# Designing a Minibinder Against a JmjC Hydroxylase, One Mutation at a Time

The target is a JmjC domain-containing hydroxylase from Chryseobacterium.

Target sequence: MKIDINKIVNGCQSLTNDDREFVNKNYFNDNYGYRGIPVVFKNAFKSENESPSGDHTEAILNIFRCWLSEEKFNILSEEKDTFSALDREEFSKDKWNYLLSGRKLWLIYPATFNAEISNNRSKYHLENIGNINEKISENLIKPFYAIQEPGDLIYIPGNNYHMHINVEDTAAYQQNFINEINYDNVRIALRKGSKEEAKHLETIIKSNFEKLSQ

Starting binder sequence: MKKKTKKDRELEKEFRKQMRELKKEFDRIMEAGISEFSPGWRDFWRKMWKLIKEAKKAGQKDVAWEALELYFKMKEEVDEREDKLKEKKKKKK

Modelled complex:
């Protein structure tokens, strides 16, 4: 089935867009990060001189610096018409995604939505994309949507259920991260599974103390 | 060469005052018995991180380290209390 964006997002509101010319860590943390607000920064680095690489990874990492040194961003290449399952990030880690090419559609539920309570998770674990709007329509709580274009930077808090759909072949940088805006939630989630893993995270943070804040 | 100025000593006193006030606030929240997931705890942890960051930015590394250690000690105290409460609920049910 051909993906029809308008059909999929019918009845849904668009996600908060931010077209601010310059985004830095303090601005992001104060307006979105500490508040747990998902956001799309449209053409996020348009006011900077483009480097020959054009990847902007250092600028992105300055905003979303992960406290775990092993956590690296991924290069994600996906084919047209592929999609993710509806899920939230493991252990309440936050996520960022910076699109290099193509177009992605994101569906992001408010933090009040809990697929595990409503059994909605199985409804959105789709075997084909063609009935997504019908499954969305079965819920009292609708997702927000975002159409991500090259140069757009999306932030998704760890407690927000979400999925994405590749409208074109896409390439992106992506990272799950832990830092000051989400550490408390990550620790609580880890401790439910293993008290030892939560203690290990504490040890890693202490050992990285000199890198904790610039 | 690092020399403590009068301004540095006054900053240290101010940060240590803030740390003492947060310790008192911690004790009050613990006595109130609210859930570890409550907005009251989340707001408190945000204040602790603010103290740690601001002390480090101000060049008050010793205070920042002490506040970080206090933060993790406080987390452990909350964990232990929550574990005991969960064991009590299991035994009553």
């Amino acid at each position: 089935m051909k993906i029809d964006i308008n059909k999929i997002v019918n009845g849904c509101q668009s996600l908060t867009n931010d077209d601010r010319e310059f985004v830095n860590k303090n601005y992001f943390n104060d307006n979105y990060g500490y508040r747990g607000i998902p956001v799309v920064f449209k053409n996020a680095f348009k006011s900077e001189n483009e480097s020959p690489s054009g990847d902007h990874t250092e600028a992105i990492l300055n905003i979303f610096r992960c406290w775990l040194s092993e956590e690296k961003f991924n290069i994600l290449s996906e084919e047209k018409d592929t999609f993710s399952a509806l899920d939230r990030e493991e252990f309440s880690k936050d996520k960022w995604n910076y699109l290099l090419s193509g177009r992605k559609l994101w569906l992001i539920y408010p933090a009040t939505f809990n697929a595990e309570i409503s059994n909605n998770r199985s409804k959105y674990h789709l075997e084909n994309i063609g009935n997504i709007n019908e499954k969305i329509s079965e819920n009292l709580i609708k997702p927000f949507y975002a159409i991500q274009e090259p140069g757009d930077l999306i932030y998704i808090p760890g407690n927000n259920y979400h999925m994405h759909i590749n409208v074109e072949d896409t390439a992106a940088y992506q990272q799950n991260f832990i830092n000051e805006i989400n550490y408390d939630n990550v620790r609580i989630a880890l401790r439910k599974g293993s008290k030892e893993e939560a203690k290990h995270l504490e040890t890693i943070i202490k050992s990285n103390f000199e890198k904790l804040s610039q | 060469m690092k020399k403590k100025t009068k301004k540095d000593r006054e900053l240290e006193k101010e940060f240590r005052k803030q740390m003492r006030e947060l310790k008192k606030e911690f004790d009050r929240i613990m006595e109130a018995g609210i859930s570890e997931f409550s907005p009251g705890w989340r707001d408190f942890w945000r204040k602790m991180w603010k103290l740690i960051k601001e002390a480090k930015k101000a060049g008050q590394k010793d205070v920042a380290w002490e506040a970080l250690e206090l933060y993790f000690k406080m987390k452990e105290e909350v964990d232990e209390r929550e574990d005991k409460l969960k064991e009590k609920k299991k035994k009553k049910k």

Both the structures and the binding effects described here are computed, not measured, and any of them could be wrong.

## Around F209 and the loop before helix 2

What happens if a lysine beside the target's F209 becomes an acid? The mutation is K56E, in the binder's helix 2. K56 hydrogen-bonds to the backbone of the target's F209 and E210 and rests against F209, E210 and S213.

Prediction: K56E is tolerated, with no clear change in affinity, so the starting design remains the baseline. E56 makes only slight contact with the target's F209 and L212. The contacts don't explain why losing the lysine's hydrogen bonds costs so little.

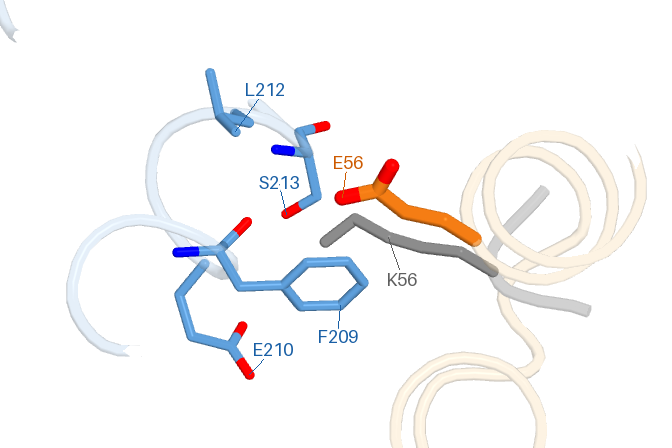
K56E in close-up, with the old side chain gray, the new one orange, and the target's F209, E210, L212 and S213 blue. Only one of the repeated predictions is pictured each time, with dashes for its possible hydrogen bonds; some don't hold up in repeat predictions, and the text doesn't count them.

Can two aromatic residues be exchanged for more polar ones? This variant combines F37E, in the loop before helix 2, with W65Y, in helix 3. F37 lies against the target's I188, and W65 against its F209.

Prediction: the pair is expected to enhance affinity, and the variant becomes the baseline. E37 still touches I188 and adds a salt bridge with the target's K192, while Y65 hydrogen-bonds to the target's E210. Both new contacts suit charged neighbors, but the gain can't be assigned to either mutation.

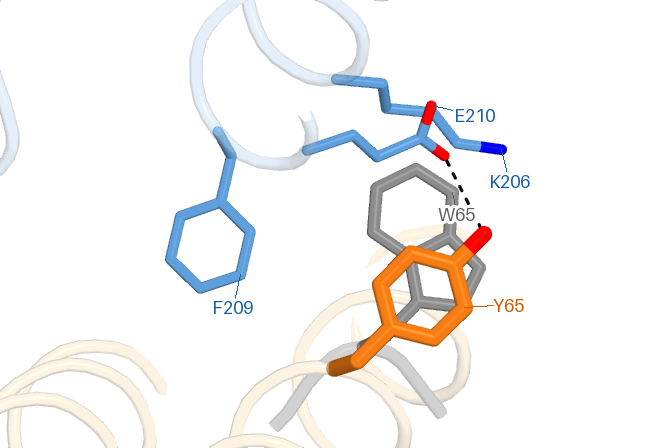
W65Y in close-up, beside the target's K206, F209 and E210.

## Helix 3 and the I188 contact

Does F72 need its aromatic ring, or will another greasy side chain do? F72L tests this in helix 3, where F72 sits against the target's Y183, E202 and K206.

Prediction: F72L is expected to reduce affinity, and the baseline stays. L72 keeps E202 and K206 but loses Y183. A new salt bridge between the binder's K56 and the target's E210 does not make up the difference. Leucine probably fills this site less well because it is smaller and has no ring to set against Y183.

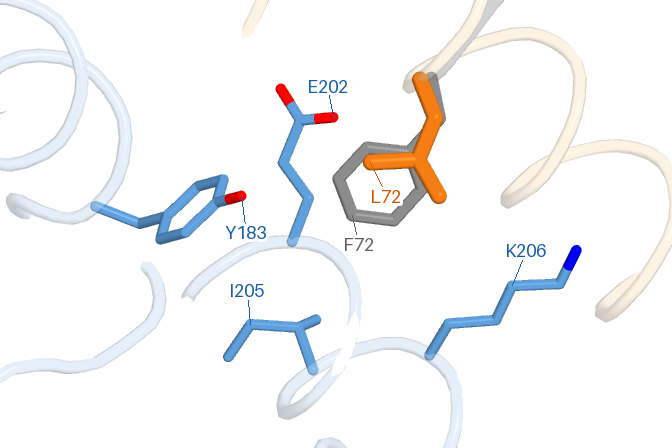
F72L in close-up, with the target's Y183, E202, I205 and K206.

Does the acid at position 36 matter, when its main contact is a greasy residue? E36T changes the loop residue that lies against the target's I188.

Prediction: the mutation is damaging, and the baseline is unchanged. T36 has only a faint contact with the target's D184. Nearby, E37 loses its salt bridge with K192, and W45 and Y71 lose contacts with D184. One plausible reason is the loss of negative charge close to a strongly basic target helix.

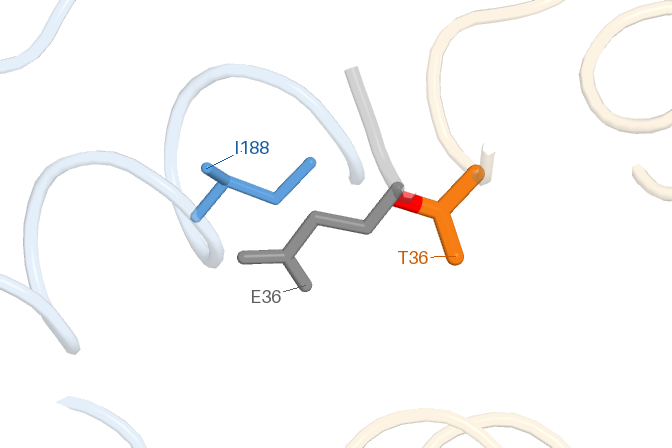
E36T in close-up, near the target's I188.

Can an amide stand in for an acid of similar size? D79Q is in helix 3, where D79 forms salt bridges with the target's R187 and R191.

Prediction: D79Q is expected to reduce affinity sharply, so the baseline holds. The model finds no reliable placement for Q79 on the target. Glutamine is polar but uncharged, so it probably can't replace an acid facing two arginines.

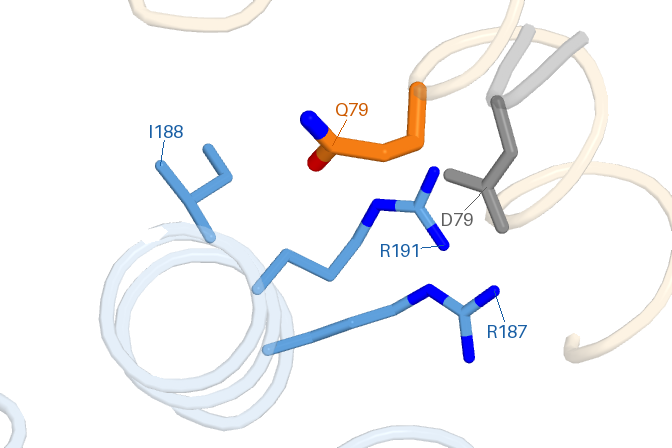
D79Q in close-up, with the target's R187, I188 and R191.

What if position 72 carries a long, positively charged side chain? F72R replaces the same phenylalanine, which still touches the target's Y183, E202 and K206.

Prediction: F72R is strongly damaging, and the baseline remains. No dependable pose emerges for R72. The target's E202 might seem to invite a positive charge, but K206 would repel one, and arginine gives up the greasy ring.

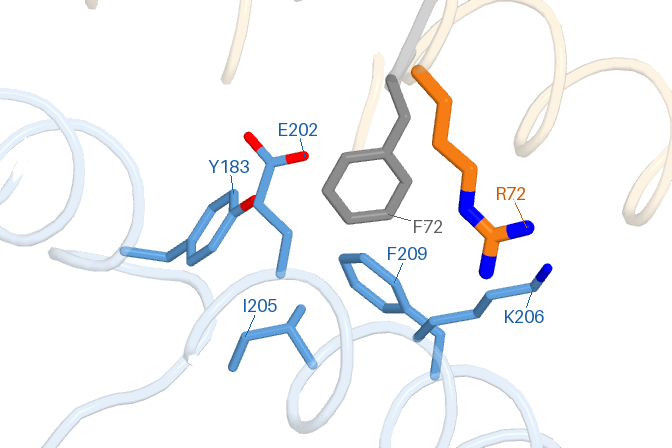
F72R in close-up, around the target's Y183, E202, I205, K206 and F209.

## The D184 corner

Which suits the target's D184 better, a broad ring or a small polar group? W45N is in helix 2, where W45 lies against D184.

Prediction: W45N is predicted to improve binding and becomes part of the baseline. N45 stays in contact with D184 and hydrogen-bonds to it, and the binder's K75 now touches D184 too. E37 and Y71 each lose a polar contact. A likely reason is that asparagine can satisfy an acid in a way that tryptophan's mostly greasy surface does not.

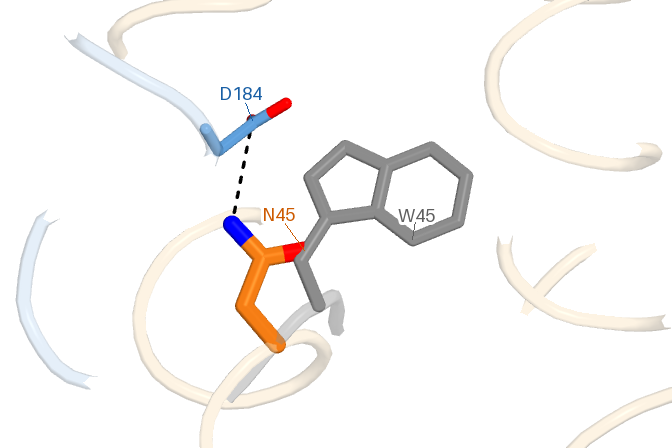
W45N in close-up, beside the target's D184.

How does the interface respond to a subtle change and a drastic one together? This variant pairs I52L, in helix 2, with Y71D, in helix 3. I52 rests on the target's F209, and Y71 on its Y183.

Prediction: the combination is expected to impair binding severely, and the baseline stays. Neither new residue has a trustworthy pose. An acid at 71 would sit near the target's D184, where like charges repel, but the two mutations' shares of the loss can't be separated.

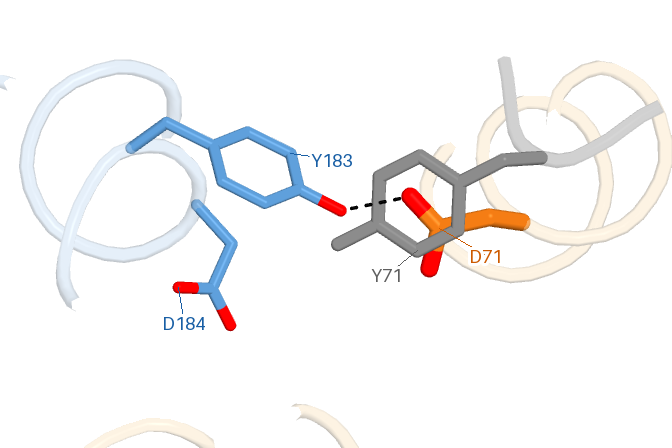
Y71D in close-up, with the target's Y183 and D184.

How much does the side chain at 37 contribute? E37G removes it altogether. In the current baseline, E37 has only light contact with the target's I188 and K192.

Prediction: E37G is tolerated, with affinity about level, and the baseline keeps E37. G37 has no lasting contact with the target. Elsewhere, the binder's E36 gains a salt bridge with R187 and K53 a hydrogen bond to N26, which may offset the small loss.

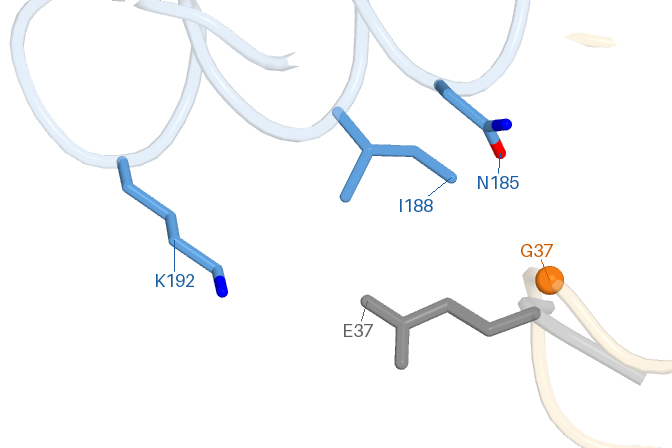
E37G in close-up, near the target's N185, I188 and K192.

Would more greasy surface help at the start of helix 2? The variant combines N45L with R46W. N45 hydrogen-bonds to the target's D184, and R46 lies against its Y34.

Prediction: the pair is strongly damaging, and the baseline is kept. The model can't place L45 or W46 with confidence. Leucine can't hydrogen-bond to D184 through its side chain, which may be part of the problem, though the contribution of R46W remains unknown.

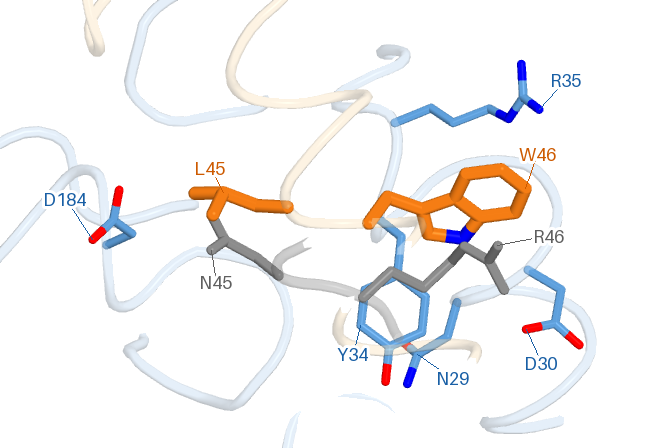
R46W and N45L in close-up, with the target's N29, D30, Y34, R35 and D184.

Can a positive charge replace the ring at 71? Y71K swaps a tyrosine that rests on the target's Y183.

Prediction: Y71K leaves affinity roughly where it was, so the baseline does not change. K71 forms a salt bridge with the target's D184, but N45 loses its hydrogen bond to that same residue and I52 loses touch with F209. The new charge pairing probably just balances what is lost.

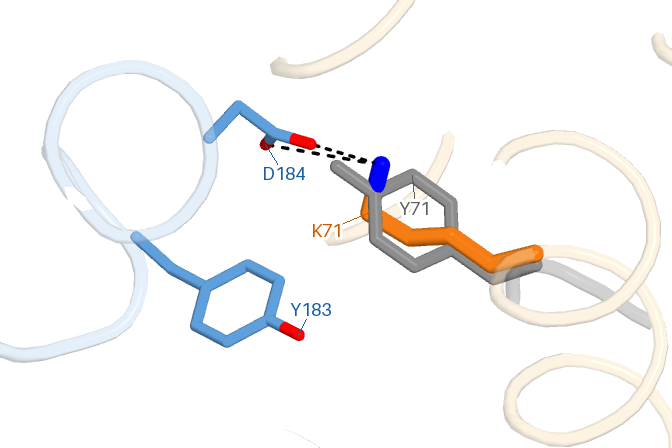
Y71K in close-up, between the target's Y183 and D184.

## From Y34 to the basic helix

Does the binder need a long side chain facing Y34? R46A shortens the helix 2 residue that lies against this target tyrosine.

Prediction: R46A is predicted to be advantageous and joins the baseline. A46 still touches Y34, and now the binder's K50 does as well, while E37 regains its salt bridge with K192. The smaller side chain may simply leave more room around Y34.

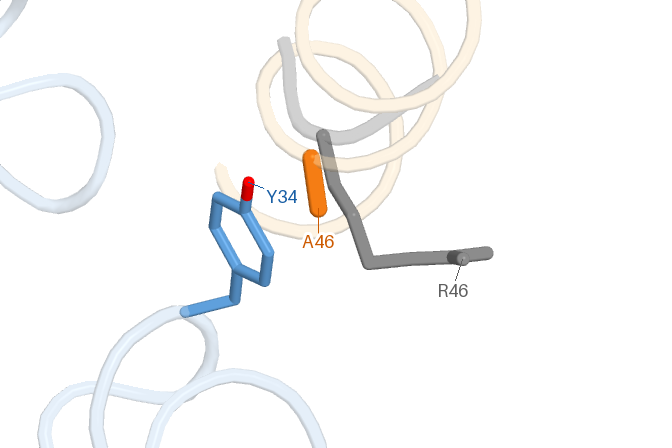
R46A in close-up, against the target's Y34.

Is tyrosine or tryptophan the better ring at 65? Y65W restores the original residue in a changed setting. Y65 sits against the target's F209.

Prediction: the swap makes no clear difference, and the baseline keeps Y65. W65 touches both K206 and F209. Either aromatic ring appears able to cover F209.

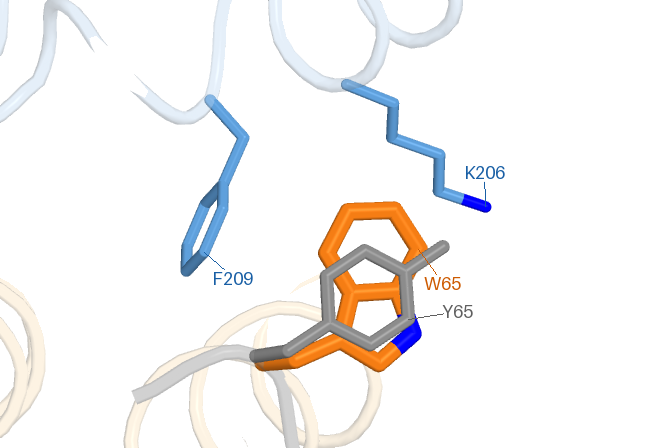
Y65W in close-up, with the target's K206 and F209.

Is lysine any easier to place at 72 than arginine? F72K replaces the ring that touches the target's Y183, E202, I205 and K206.

Prediction: F72K is expected to reduce affinity greatly, leaving the baseline as it is. K72 has no reliable pose. As with arginine, the likely trouble is a positive charge near K206 in place of a greasy ring.

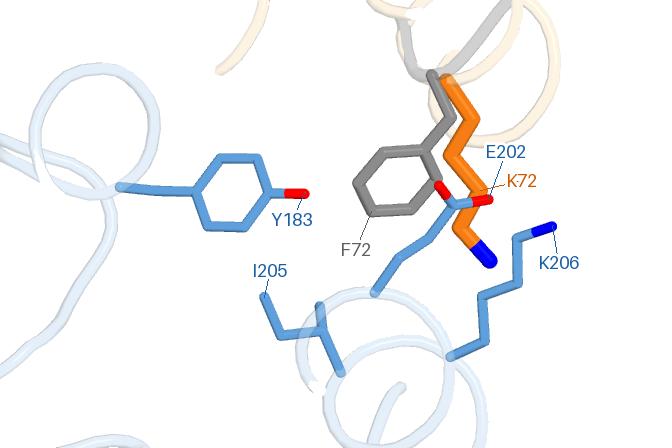
F72K in close-up, laid onto the earlier design's pose beside the target's Y183, E202, I205 and K206.

Can a flexible, greasy side chain replace the acid further along helix 3? D83M removes a residue that forms salt bridges with the target's R191 and K195.

Prediction: D83M is severely damaging, and the baseline stands. M83 just grazes K195. The binder's E36 picks up a salt bridge with R191, yet that does not rescue the variant. Methionine has no charge to pair with these two basic residues.

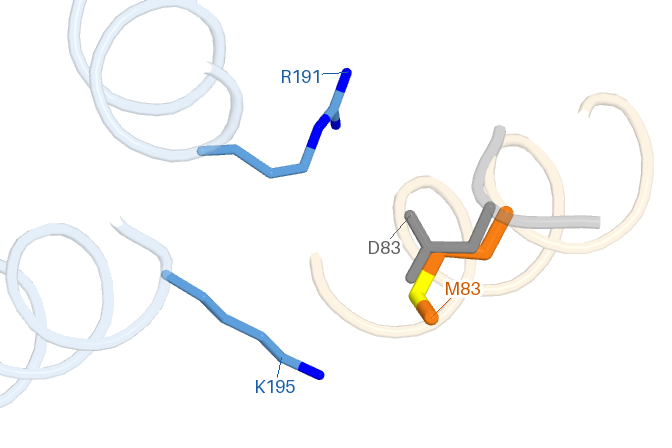
D83M in close-up, near the target's R191 and K195.

Could an aromatic ring do more than a charge beside Y34? K50Y is in helix 2, where K50 forms a salt bridge with the target's D30 and touches Y34.

Prediction: K50Y is tolerated without a clear gain or loss, and the baseline retains K50. Y50 settles into no lasting contact. The contacts alone would suggest a cost, so they don't explain this result.

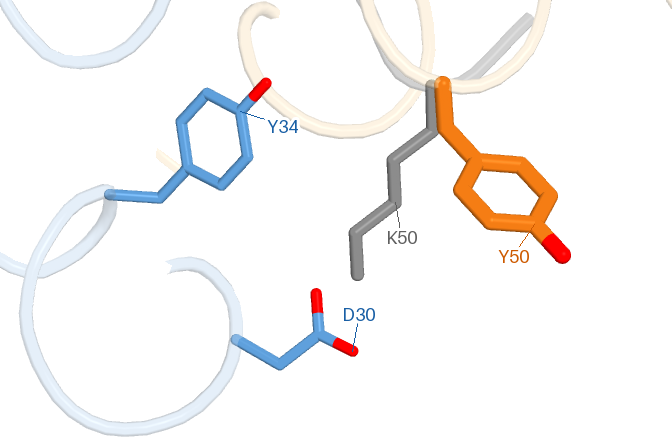
K50Y in close-up, with the target's D30 and Y34.

## The I188 and F209 contacts

Can a large ring at 36 make better use of I188? E36Y replaces the loop acid that lies against this target residue.

Prediction: E36Y is expected to impair binding severely, so the baseline remains. Y36 still touches I188, but the binder's E37 loses its salt bridge with K192 and R42 its contact with R35. As with threonine, the missing negative charge is a plausible cause.

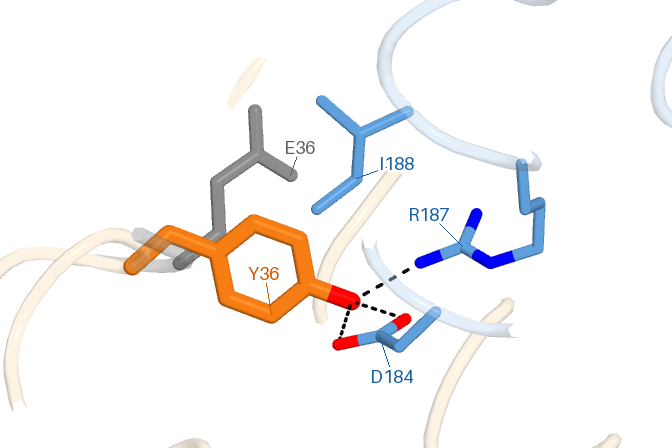
E36Y in close-up, around the target's D184, R187 and I188.

Does a longer side chain on F209 help when lysine is also at 71? The variant joins A64M to Y71K, both in helix 3. A64 touches the target's F209, and Y71 its Y183.

Prediction: affinity is expected to hold about steady, and the baseline is not replaced. M64 stays on F209 and K71 pairs with D184, but Y65 loses F209 and N45 loses its hydrogen bond to D184. Since Y71K alone is also neutral, A64M seems to add little.

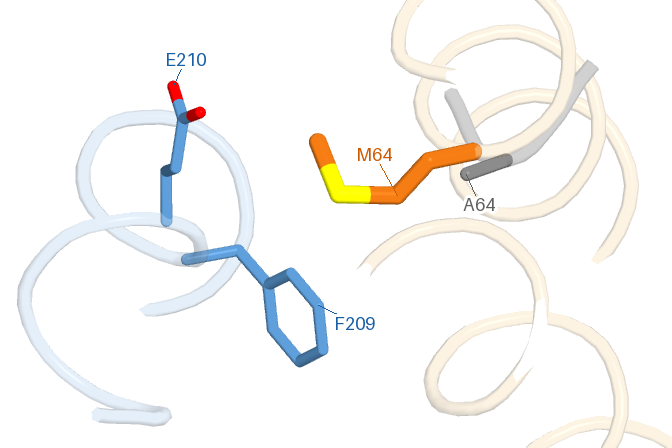
A64M in close-up, beside the target's F209 and E210.

## The final design

The best design overall is the baseline reached with R46A. It carries F37E, W65Y, W45N and R46A, and its predicted affinity is far better than the starting design's.

Final binder sequence: MKKKTKKDRELEKEFRKQMRELKKEFDRIMEAGISEESPGWRDFNAKMWKLIKEAKKAGQKDVAYEALELYFKMKEEVDEREDKLKEKKKKKK

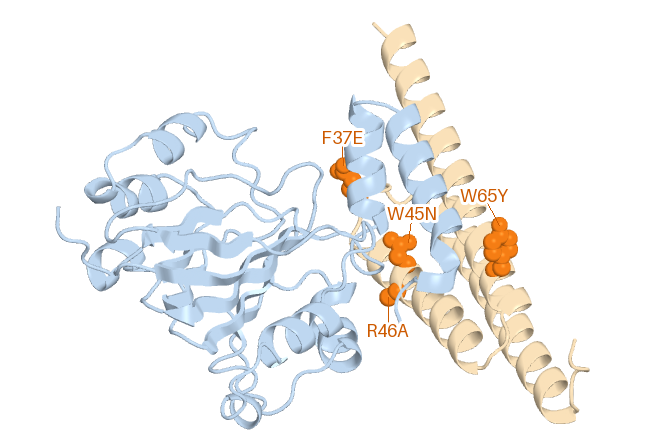
The whole final complex, with the target pale blue, the binder pale orange, and the side chains that differ from the start shown as orange spheres.

## What this target wants from a binder

The predictions favor acids facing the target's basic helix. D79 and D83 pair with R187, R191 and K195, and neither glutamine at 79 nor methionine at 83 is an adequate substitute. E36 also appears to need its acid, since threonine and tyrosine both do worse. E37 is more forgiving: glycine is tolerated there.

Position 72 favors phenylalanine, set among Y183, E202, I205 and K206. Leucine is a weaker substitute, and lysine and arginine are best avoided. Around F209, a ring at 65 works as either tyrosine or tryptophan, and alanine at 64 seems sufficient.

Near D184, the predictions favor asparagine at 45. Position 71 accepts tyrosine or lysine, while aspartate is a risk, though it was tried only alongside I52L. Facing Y34, a small alanine at 46 is preferred to arginine. Tryptophan there is doubtful, having been tried only with N45L. Positions 50 and 56 look permissive, despite the contacts their lysines make.